The target is a type III secretion system chaperone from Methylobacterium.

Target sequence: MERVLEEIMSQIGPMDDDIQTVLRMTDGRWIVRFGEIDVEVEHDPATNRLMFSTLIAPVPPGRAAEVLEALLLYAMAWRETGGVRMALNGPGGAVVQMADVFAPDADARTVVTVARNLAGRVPFWHDFLVAQSQAAGAPQAGAPGSFAFETMIRG

Starting binder: SDSNEIIRYLIKILFYDLEELMKDKNSSKKSIERLIKIIIYILSNYPDEDFEKIKKYLEKLLEEVKKQ

Here is the predicted structure of the unmutated complex.
């Protein structure tokens, strides 16, 4: 229901300090903006699910096989990531991170939680993809590292 | 070597997911155990000294989670 989603989306801005803007697009999609990261939200009437997505970055052409393998390995953890799916938005296209919830089960807190979880992963996926496209050059500054992971590698 | 560098980034992302799962009060012990086991499995397929250190850390963490 378009009105129910409108009510939900009107509530979420104040619920999270990192949400800068909530926008409705002319085509009926919604954008939840966390800083520079946009999470798209759309109701799919065929499945009655809210669909969440983030666009990450193009697959580097010289490293496509390795990147795609890593994305498929990540899919092994689909249950533990809350059902996050990685996909391409077309042949030779960009990596998209996706999630969904059953629309009748969704409320404003659910929408914020799912959107924030997707947004939180974007810097890590972005660094992953940028590093592969810049394999001959120095890595760029990127996502915050896991403290435990960085400590183990360095120490 | 190059494959291991890609896997290193993948493991960083999976550690982010693990930390989020462990912070979530609604997470089950079994979910945390499964994710740890998945990470260990991935690392076991790639010979690397750093990956062995990470595996040892995760094996200790898995035992701690099982005791809870």
């Amino acid at each position: 229901m378009e009105r129910v989603l409108e009510e939900i989306m009107s509530q979420i801005g104040p619920m999270d300090d990192d949400i800068q803007t909530v926008l409705r697009m002319t085509d009926g999609r919604w954008i939840v903006r966390f800083g520079e990261i946009d999470v798209e939200v759309e109701h799919d009437p065929a499945t009655n699910r809210l669909m969440f997505s983030t666009l990450i970055a193009p697959v580097p052409p010289g490293r496509a096989a390795e990147v795609l393998e890593a994305l498929l390995l990540y899919a092994m953890a689909w249950r533990e990531t809350g059902g996050v799916r990685m996909a391409l938005n077309g042949p030779g296209g960009a990596v998209v991170q996706m999630a969904d919830v059953f629309a009748p089960d969704a409320d404003a807190r659910t929408v914020v939680t799912v959107a924030r979880n997707l947004a939180g992963r974007v810097p890590f996926w972005h660094d992953f993809l940028v590093a592969q496209s810049q394999a001959a050059g120095a890595p760029q500054a990127g996502a915050p590292g896991s403290f435990a992971f960085e400590t183990m590698i360095r120490g | 070597s190059d494959s291991n560098e890609i896997i290193r980034y993948l493991i960083k992302i999976l550690f982010y997911d693990l930390e989020e799962l462990m912070k979530d009060k609604n997470s089950s012990k079994k979910s945390i155990e499964r994710l740890i086991k998945i990470i260990i499995y991935i690392l076991s397929n790639y010979p690397d000294e750093d990956f062995e250190k990470i595996k040892k850390y995760l094996e200790k963490l898995l035992e701690e989670v099982k005791k809870q």

All structures and outcomes here came from computation, and none was measured in an experiment.

The first mutant was E19Q+L35H. Binder E19, on helix 1, hydrogen-bonded to target S146, and L35, on helix 2, rested against target E80. Predicted binding suffered badly. H35 still reached E80, but Q19 held no lasting contact, and binder I6 lost target R63. The missing hydrogen bond may have mattered, though the two swaps could not be told apart.

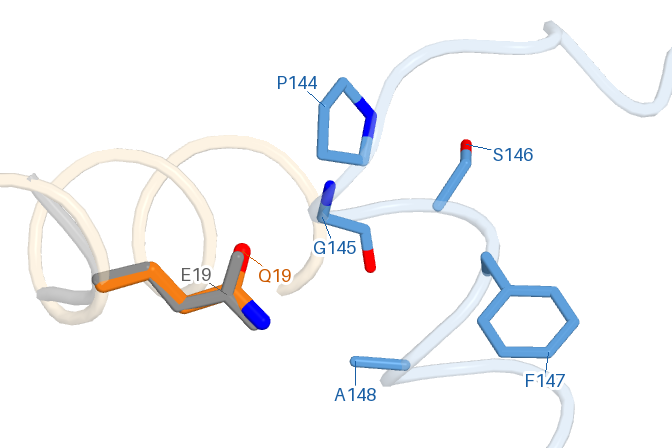
E19Q near target S146 and F147, with the old side chain gray, the new one orange and target residues blue. Each close-up shows one of several predicted models, with close polar atoms joined by dashes; a bond that most other predictions lack is treated as absent in the text.

D17P+L35R changed L35 again, along with binder D17, which hydrogen-bonded to target Y74, touched T81 and formed a salt bridge with R121. This variant was predicted to bind far less tightly than the parent, which was still the starting design. Its position on the target was too uncertain to read contacts from. Proline cannot replace the carboxylate and tends to break helices, a plausible cause, although R35 may have contributed.

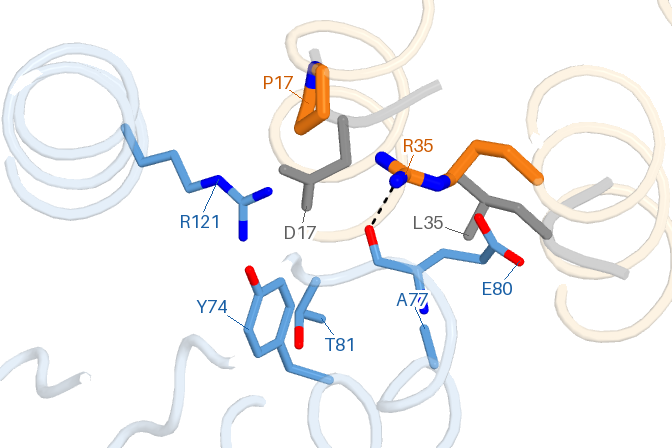
D17P+L35R with target Y74, E80, T81 and R121.

E19F+L21F put two aromatic rings on helix 1, replacing the binder's hydrogen bond to target S146 and a leucine that leaned on target E80. Per the model, the pair probably lowered affinity a great deal. Again there was no reliable placement, so any clash between the bulky rings and these polar target residues was only a guess.

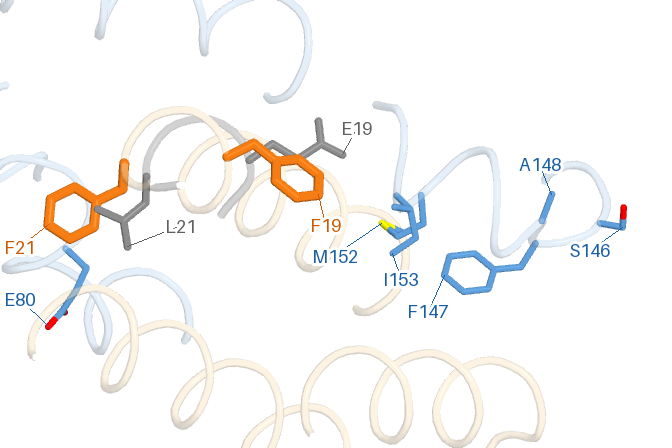
E19F+L21F with target E80, S146 and F147.

R34Y replaced a helix 2 arginine that formed a salt bridge with target E80 but also sat near the like charge of target R79. The computed result was weaker binding. Y34 still lay against E80, without the charge pairing. The salt bridge was apparently worth more than relief from R79.

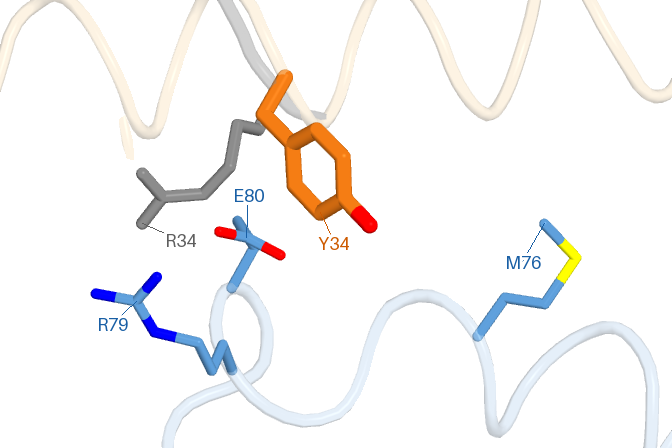
R34Y beside target M76, R79 and E80.

Y16F took the hydroxyl off a helix 1 tyrosine lying across target G120, R121 and F124. It left the design a weaker binder in the prediction. F16 kept all three neighbors, while binder Y9 lost target D127. A ring with some polarity may suit this spot, but the contacts did not really explain the drop.

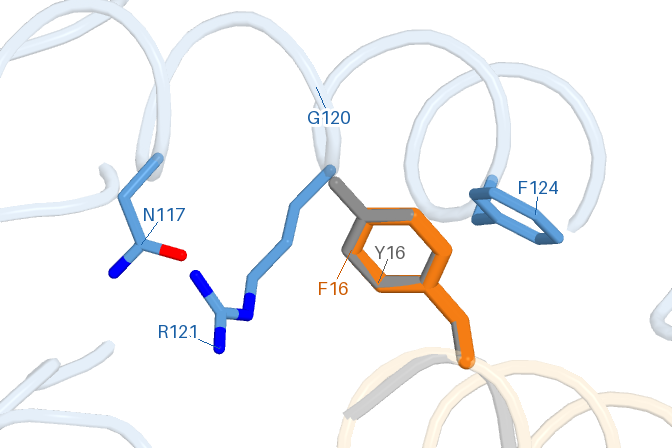
Y16F against target G120, R121 and F124.

D2A removed a negative charge at the start of helix 1, where the aspartate only grazed target R63. Per the model, this probably enhanced recognition of the target, and the mutant became the parent. A2 settled against target E66 and E69, with a backbone hydrogen bond to E69. Binder S3 gained a backbone hydrogen bond to E66 and binder Y46 bonded to E69, although I6 lost R63. Dropping an acid likely let the helix tip approach these two glutamates.

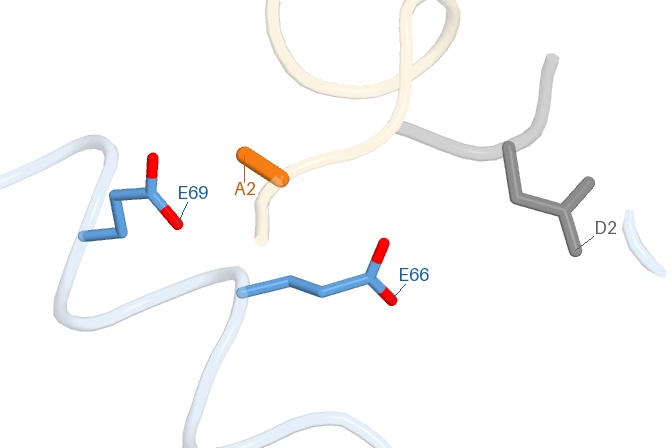
D2A near target E66 and E69, with the old binder laid onto the new pose.

I6V+Y16H shrank two helix 1 residues. I6 sat among target E66, F128 and Q132, and Y16 covered target G120, R121 and F124. Predicted binding improved, and both swaps were carried forward. V6 kept the same partners, while H16 kept only F124. Binder E5 gained a salt bridge to target R63 and I42 reached target L73, but S3 lost its bond to E66, L10 lost L73 and I13 lost target Y74. Smaller side chains may have let the helix settle differently, with neither swap earning the credit alone.

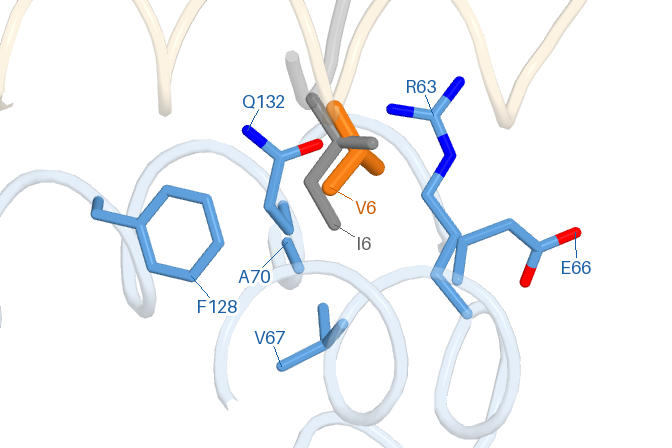
I6V among target E66, V67, F128 and Q132.

E5D+Y9G shortened the binder's acid paired with target R63 and removed a helix 1 ring that lay on target D127, F128 and A131. The variant was predicted to bind about as tightly as the parent and was not kept. D5 preserved the salt bridge, G9 hardly reached F128, and binder L10 regained target L73. Either the tyrosine contributed little or other changes offset its loss.

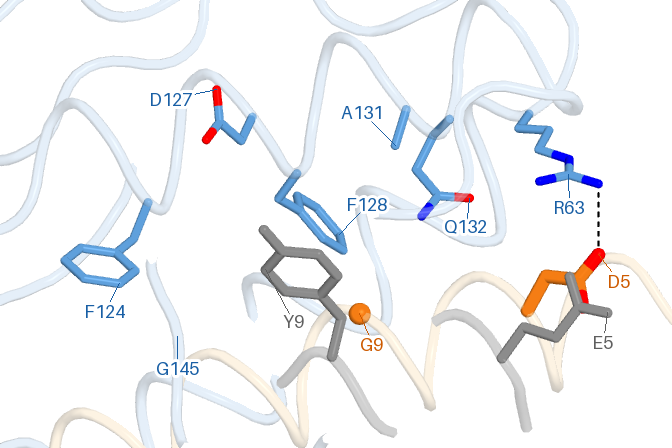
E5D+Y9G with target R63, D127, F128 and A131.

Y57F altered a helix 3 residue that had touched target M152 in the starting design but had no stable contact in this parent. Per the model, it probably did not alter affinity, so Y57 stayed. F57 found no partner either, and binder E5 merely nestled closer to target R63. The hydroxyl seemed to have no job at the interface.

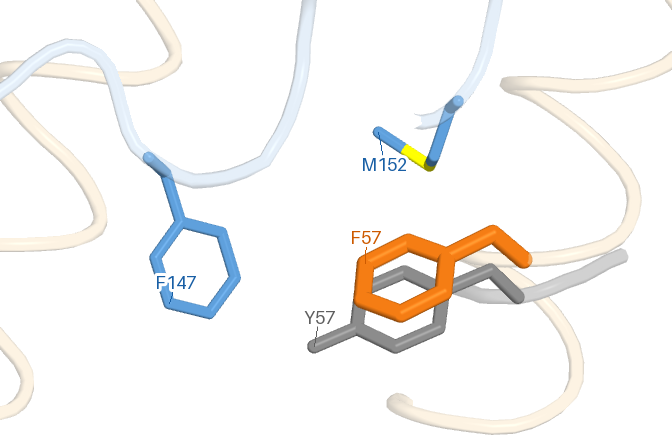
Y57F near target F147 and M152.

Y9G+H16Y again removed the binder ring over target D127, F128 and A131, and restored tyrosine where H16 touched target F124. Computed binding was essentially unaltered, and the parent stood. G9 only brushed F128, and Y16 touched just F124. Binder E5, V6 and L10 added contacts with target R63, V67 and L73 respectively, which may have made up for the missing ring.

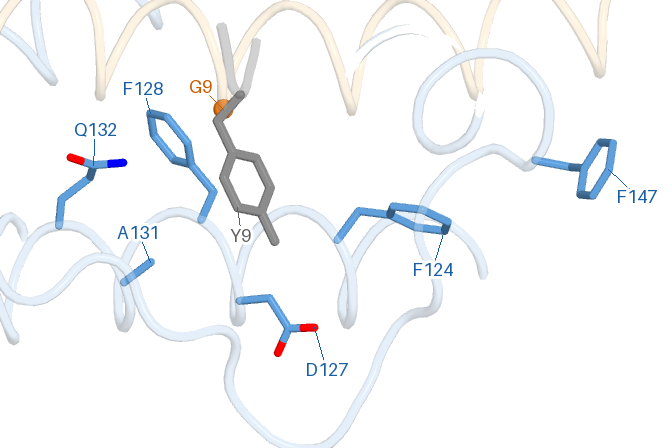
Y9G opposite target D127, F128 and A131.

S3R+Y9G combined the same ring removal with a swap at binder S3, then only in glancing contact with target E66. The pair left the design a stronger predicted binder, and it became the parent. The pose shifted, with R3 lying along E66 and forming a salt bridge to target E69, while G9 stayed almost clear of F128. Binder A2 moved from E66 to target R63, E5 pressed closer to R63, and V6 added target V67. A positive charge beside two glutamates was the likelier cause, since both earlier Y9G mutants had been neutral, but S3R was not tested alone.

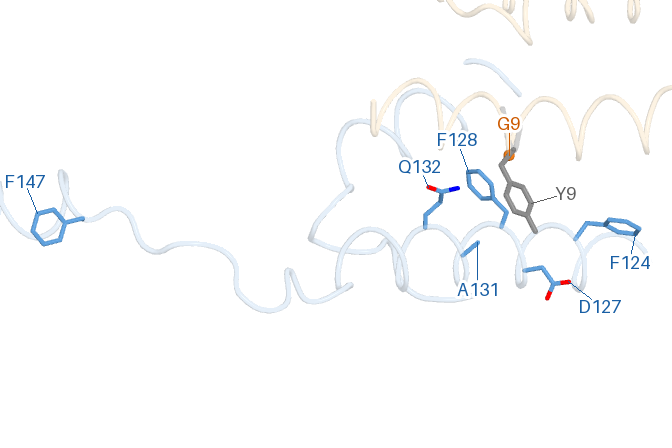
Y9G with target F124, D127, F128 and A131.

F15M changed a helix 1 residue that had originally touched target F149 and M152 but by now had no consistent partner. Per the model, recognition of the target probably stayed intact, and the swap was not adopted. M15 made no lasting contact either, though binder D17 lost some contact with target Y74. The position probably lay outside the interface in this pose.

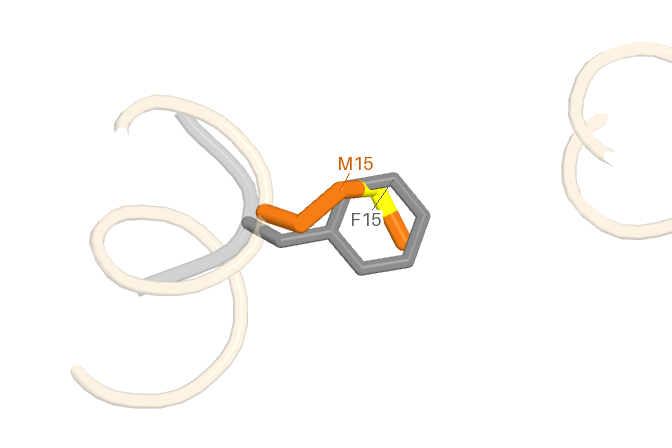
F15M, with no target residue close enough to be drawn.

V6N+S31Y made polar the binder valine nestled among target E66, V67, F128 and Q132, and enlarged a helix 2 serine that skimmed target E80. Predicted binding suffered heavily. N6 hydrogen-bonded to Q132 and still met E66, but lost V67 and F128, while Y31 only skimmed target R79 and E80. Binder A2 and E5 loosened from target R63, and R3 from E66, as I11, K12 and F15 picked up target F149. An amide in a partly greasy pocket may have unseated the helix tip, though Y31 could not be excluded.

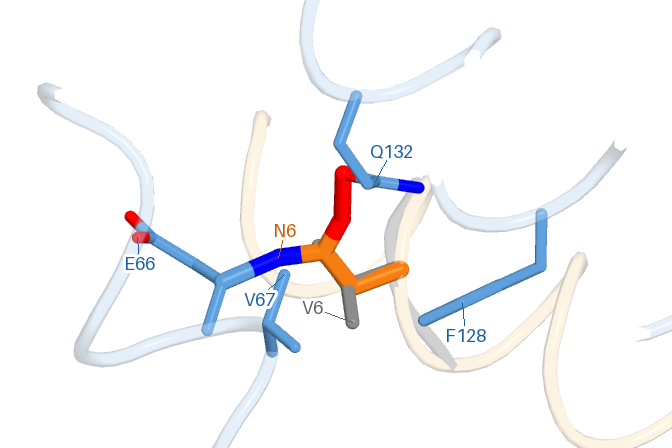
V6N among target E66, V67, F128 and Q132, with the old binder laid onto the new pose.

E5D, on its own, shortened the binder glutamate that both lay against target R63 and paired with its charge. This variant was predicted to bind about as well as the parent, which kept E5. D5 retained the salt bridge without the close packing, suggesting that side-chain length mattered little here.

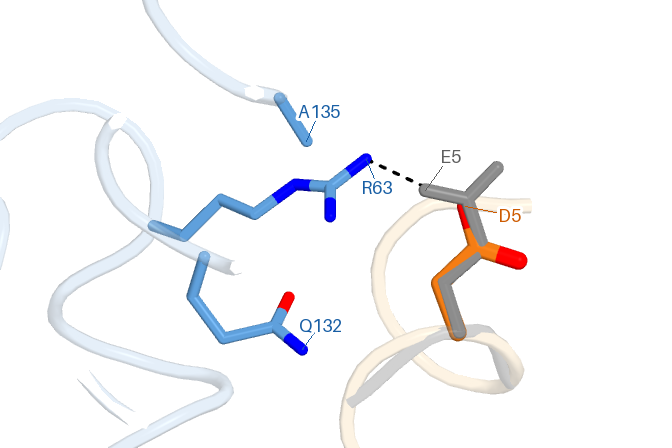
E5D near target R63, Q132 and A135.

R3K+H16Y exchanged the binder arginine on target E66 and E69 for lysine, and the histidine on target F124 for tyrosine. Per the model, the pair probably lowered affinity. K3 scarcely reached either glutamate, so the salt bridge was gone. Y16 touched target R121 as well as F124, binder D17 gained target T81, and I13 lost target Y74. Since H16Y had appeared in a neutral mutant, suspicion fell on lysine, which lacks arginine's broad hydrogen-bonding head.

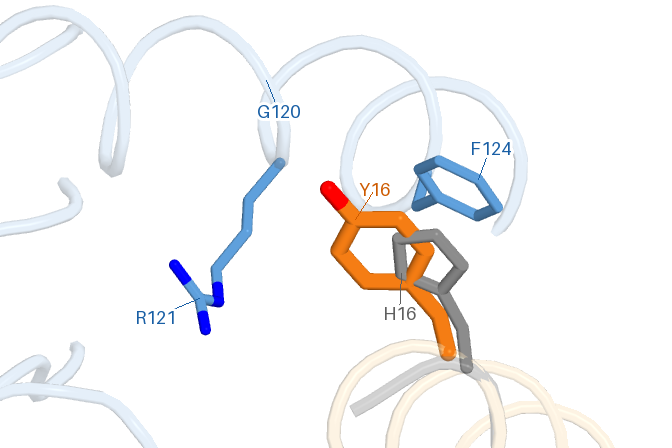
H16Y beside target G120, R121 and F124.

H16Y+I38Y paired that same swap over target F124 with a larger residue at binder I38, which rested on target M76 and A77 from helix 2. Computed binding was about the same, and neither swap was kept. Y16 again added R121. Y38 held its old partners, reached target L73 and hydrogen-bonded to its backbone, while binder I11 and K12 met target F149 and K12 paired with target E150. However, binder Y41 lost M76, and I42 and Y46 lost L73, so the big ring seemed to trade its neighbors' contacts for its own.

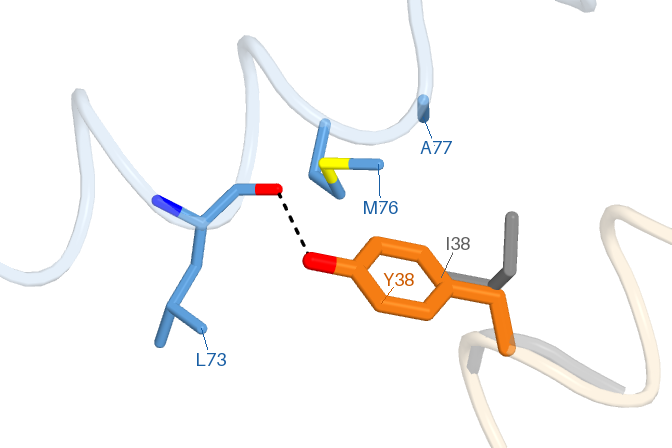
I38Y against target L73, M76 and A77, with the old binder laid onto the new pose.

The best design overall was the S3R+Y9G mutant, carrying D2A+S3R+I6V+Y9G+Y16H relative to the start. It was predicted to bind far better than the starting design, with a confidently modelled interface.

Final binder: SARNEVIRGLIKILFHDLEELMKDKNSSKKSIERLIKIIIYILSNYPDEDFEKIKKYLEKLLEEVKKQ

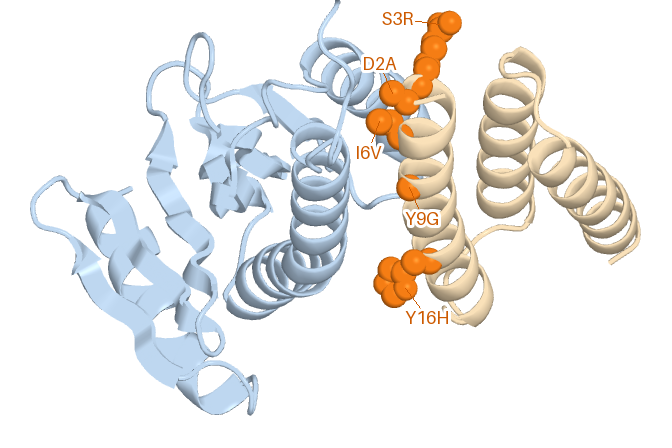
The whole final complex, with the target pale blue, the binder pale orange and the side chains that differ from the start as orange spheres.

Overall, the predictions favored a nonpolar face on helix 1, with binder V6, L10, I13 and L14 covering target V67, A70, L73, Y74, F124, W125 and F128. Binder I38, Y41 and I42 extended that cover over target L73, M76 and A77. Most of these residues were never swapped, so their case rested on contacts alone.

Around that core, the models favored matched charges. They preferred alanine to aspartate at binder position 2, arginine at 3 for target E66 and E69, and either acid at 5 for target R63. The best design also retained D17 for target Y74 and R121, R34 for target E80, and the hydrogen bond from Y46 to E69. Histidine or tyrosine suited position 16, position 9 could do without its ring, and the swaps at 15 and 57 made little difference.

The predictions argued against phenylalanine at binder position 16 and against giving up the salt bridge at 34. On the less certain evidence of paired swaps, they also disfavored lysine at 3, a polar residue at 6, proline at 17, and the replacements tried at E19, L21, S31 and L35.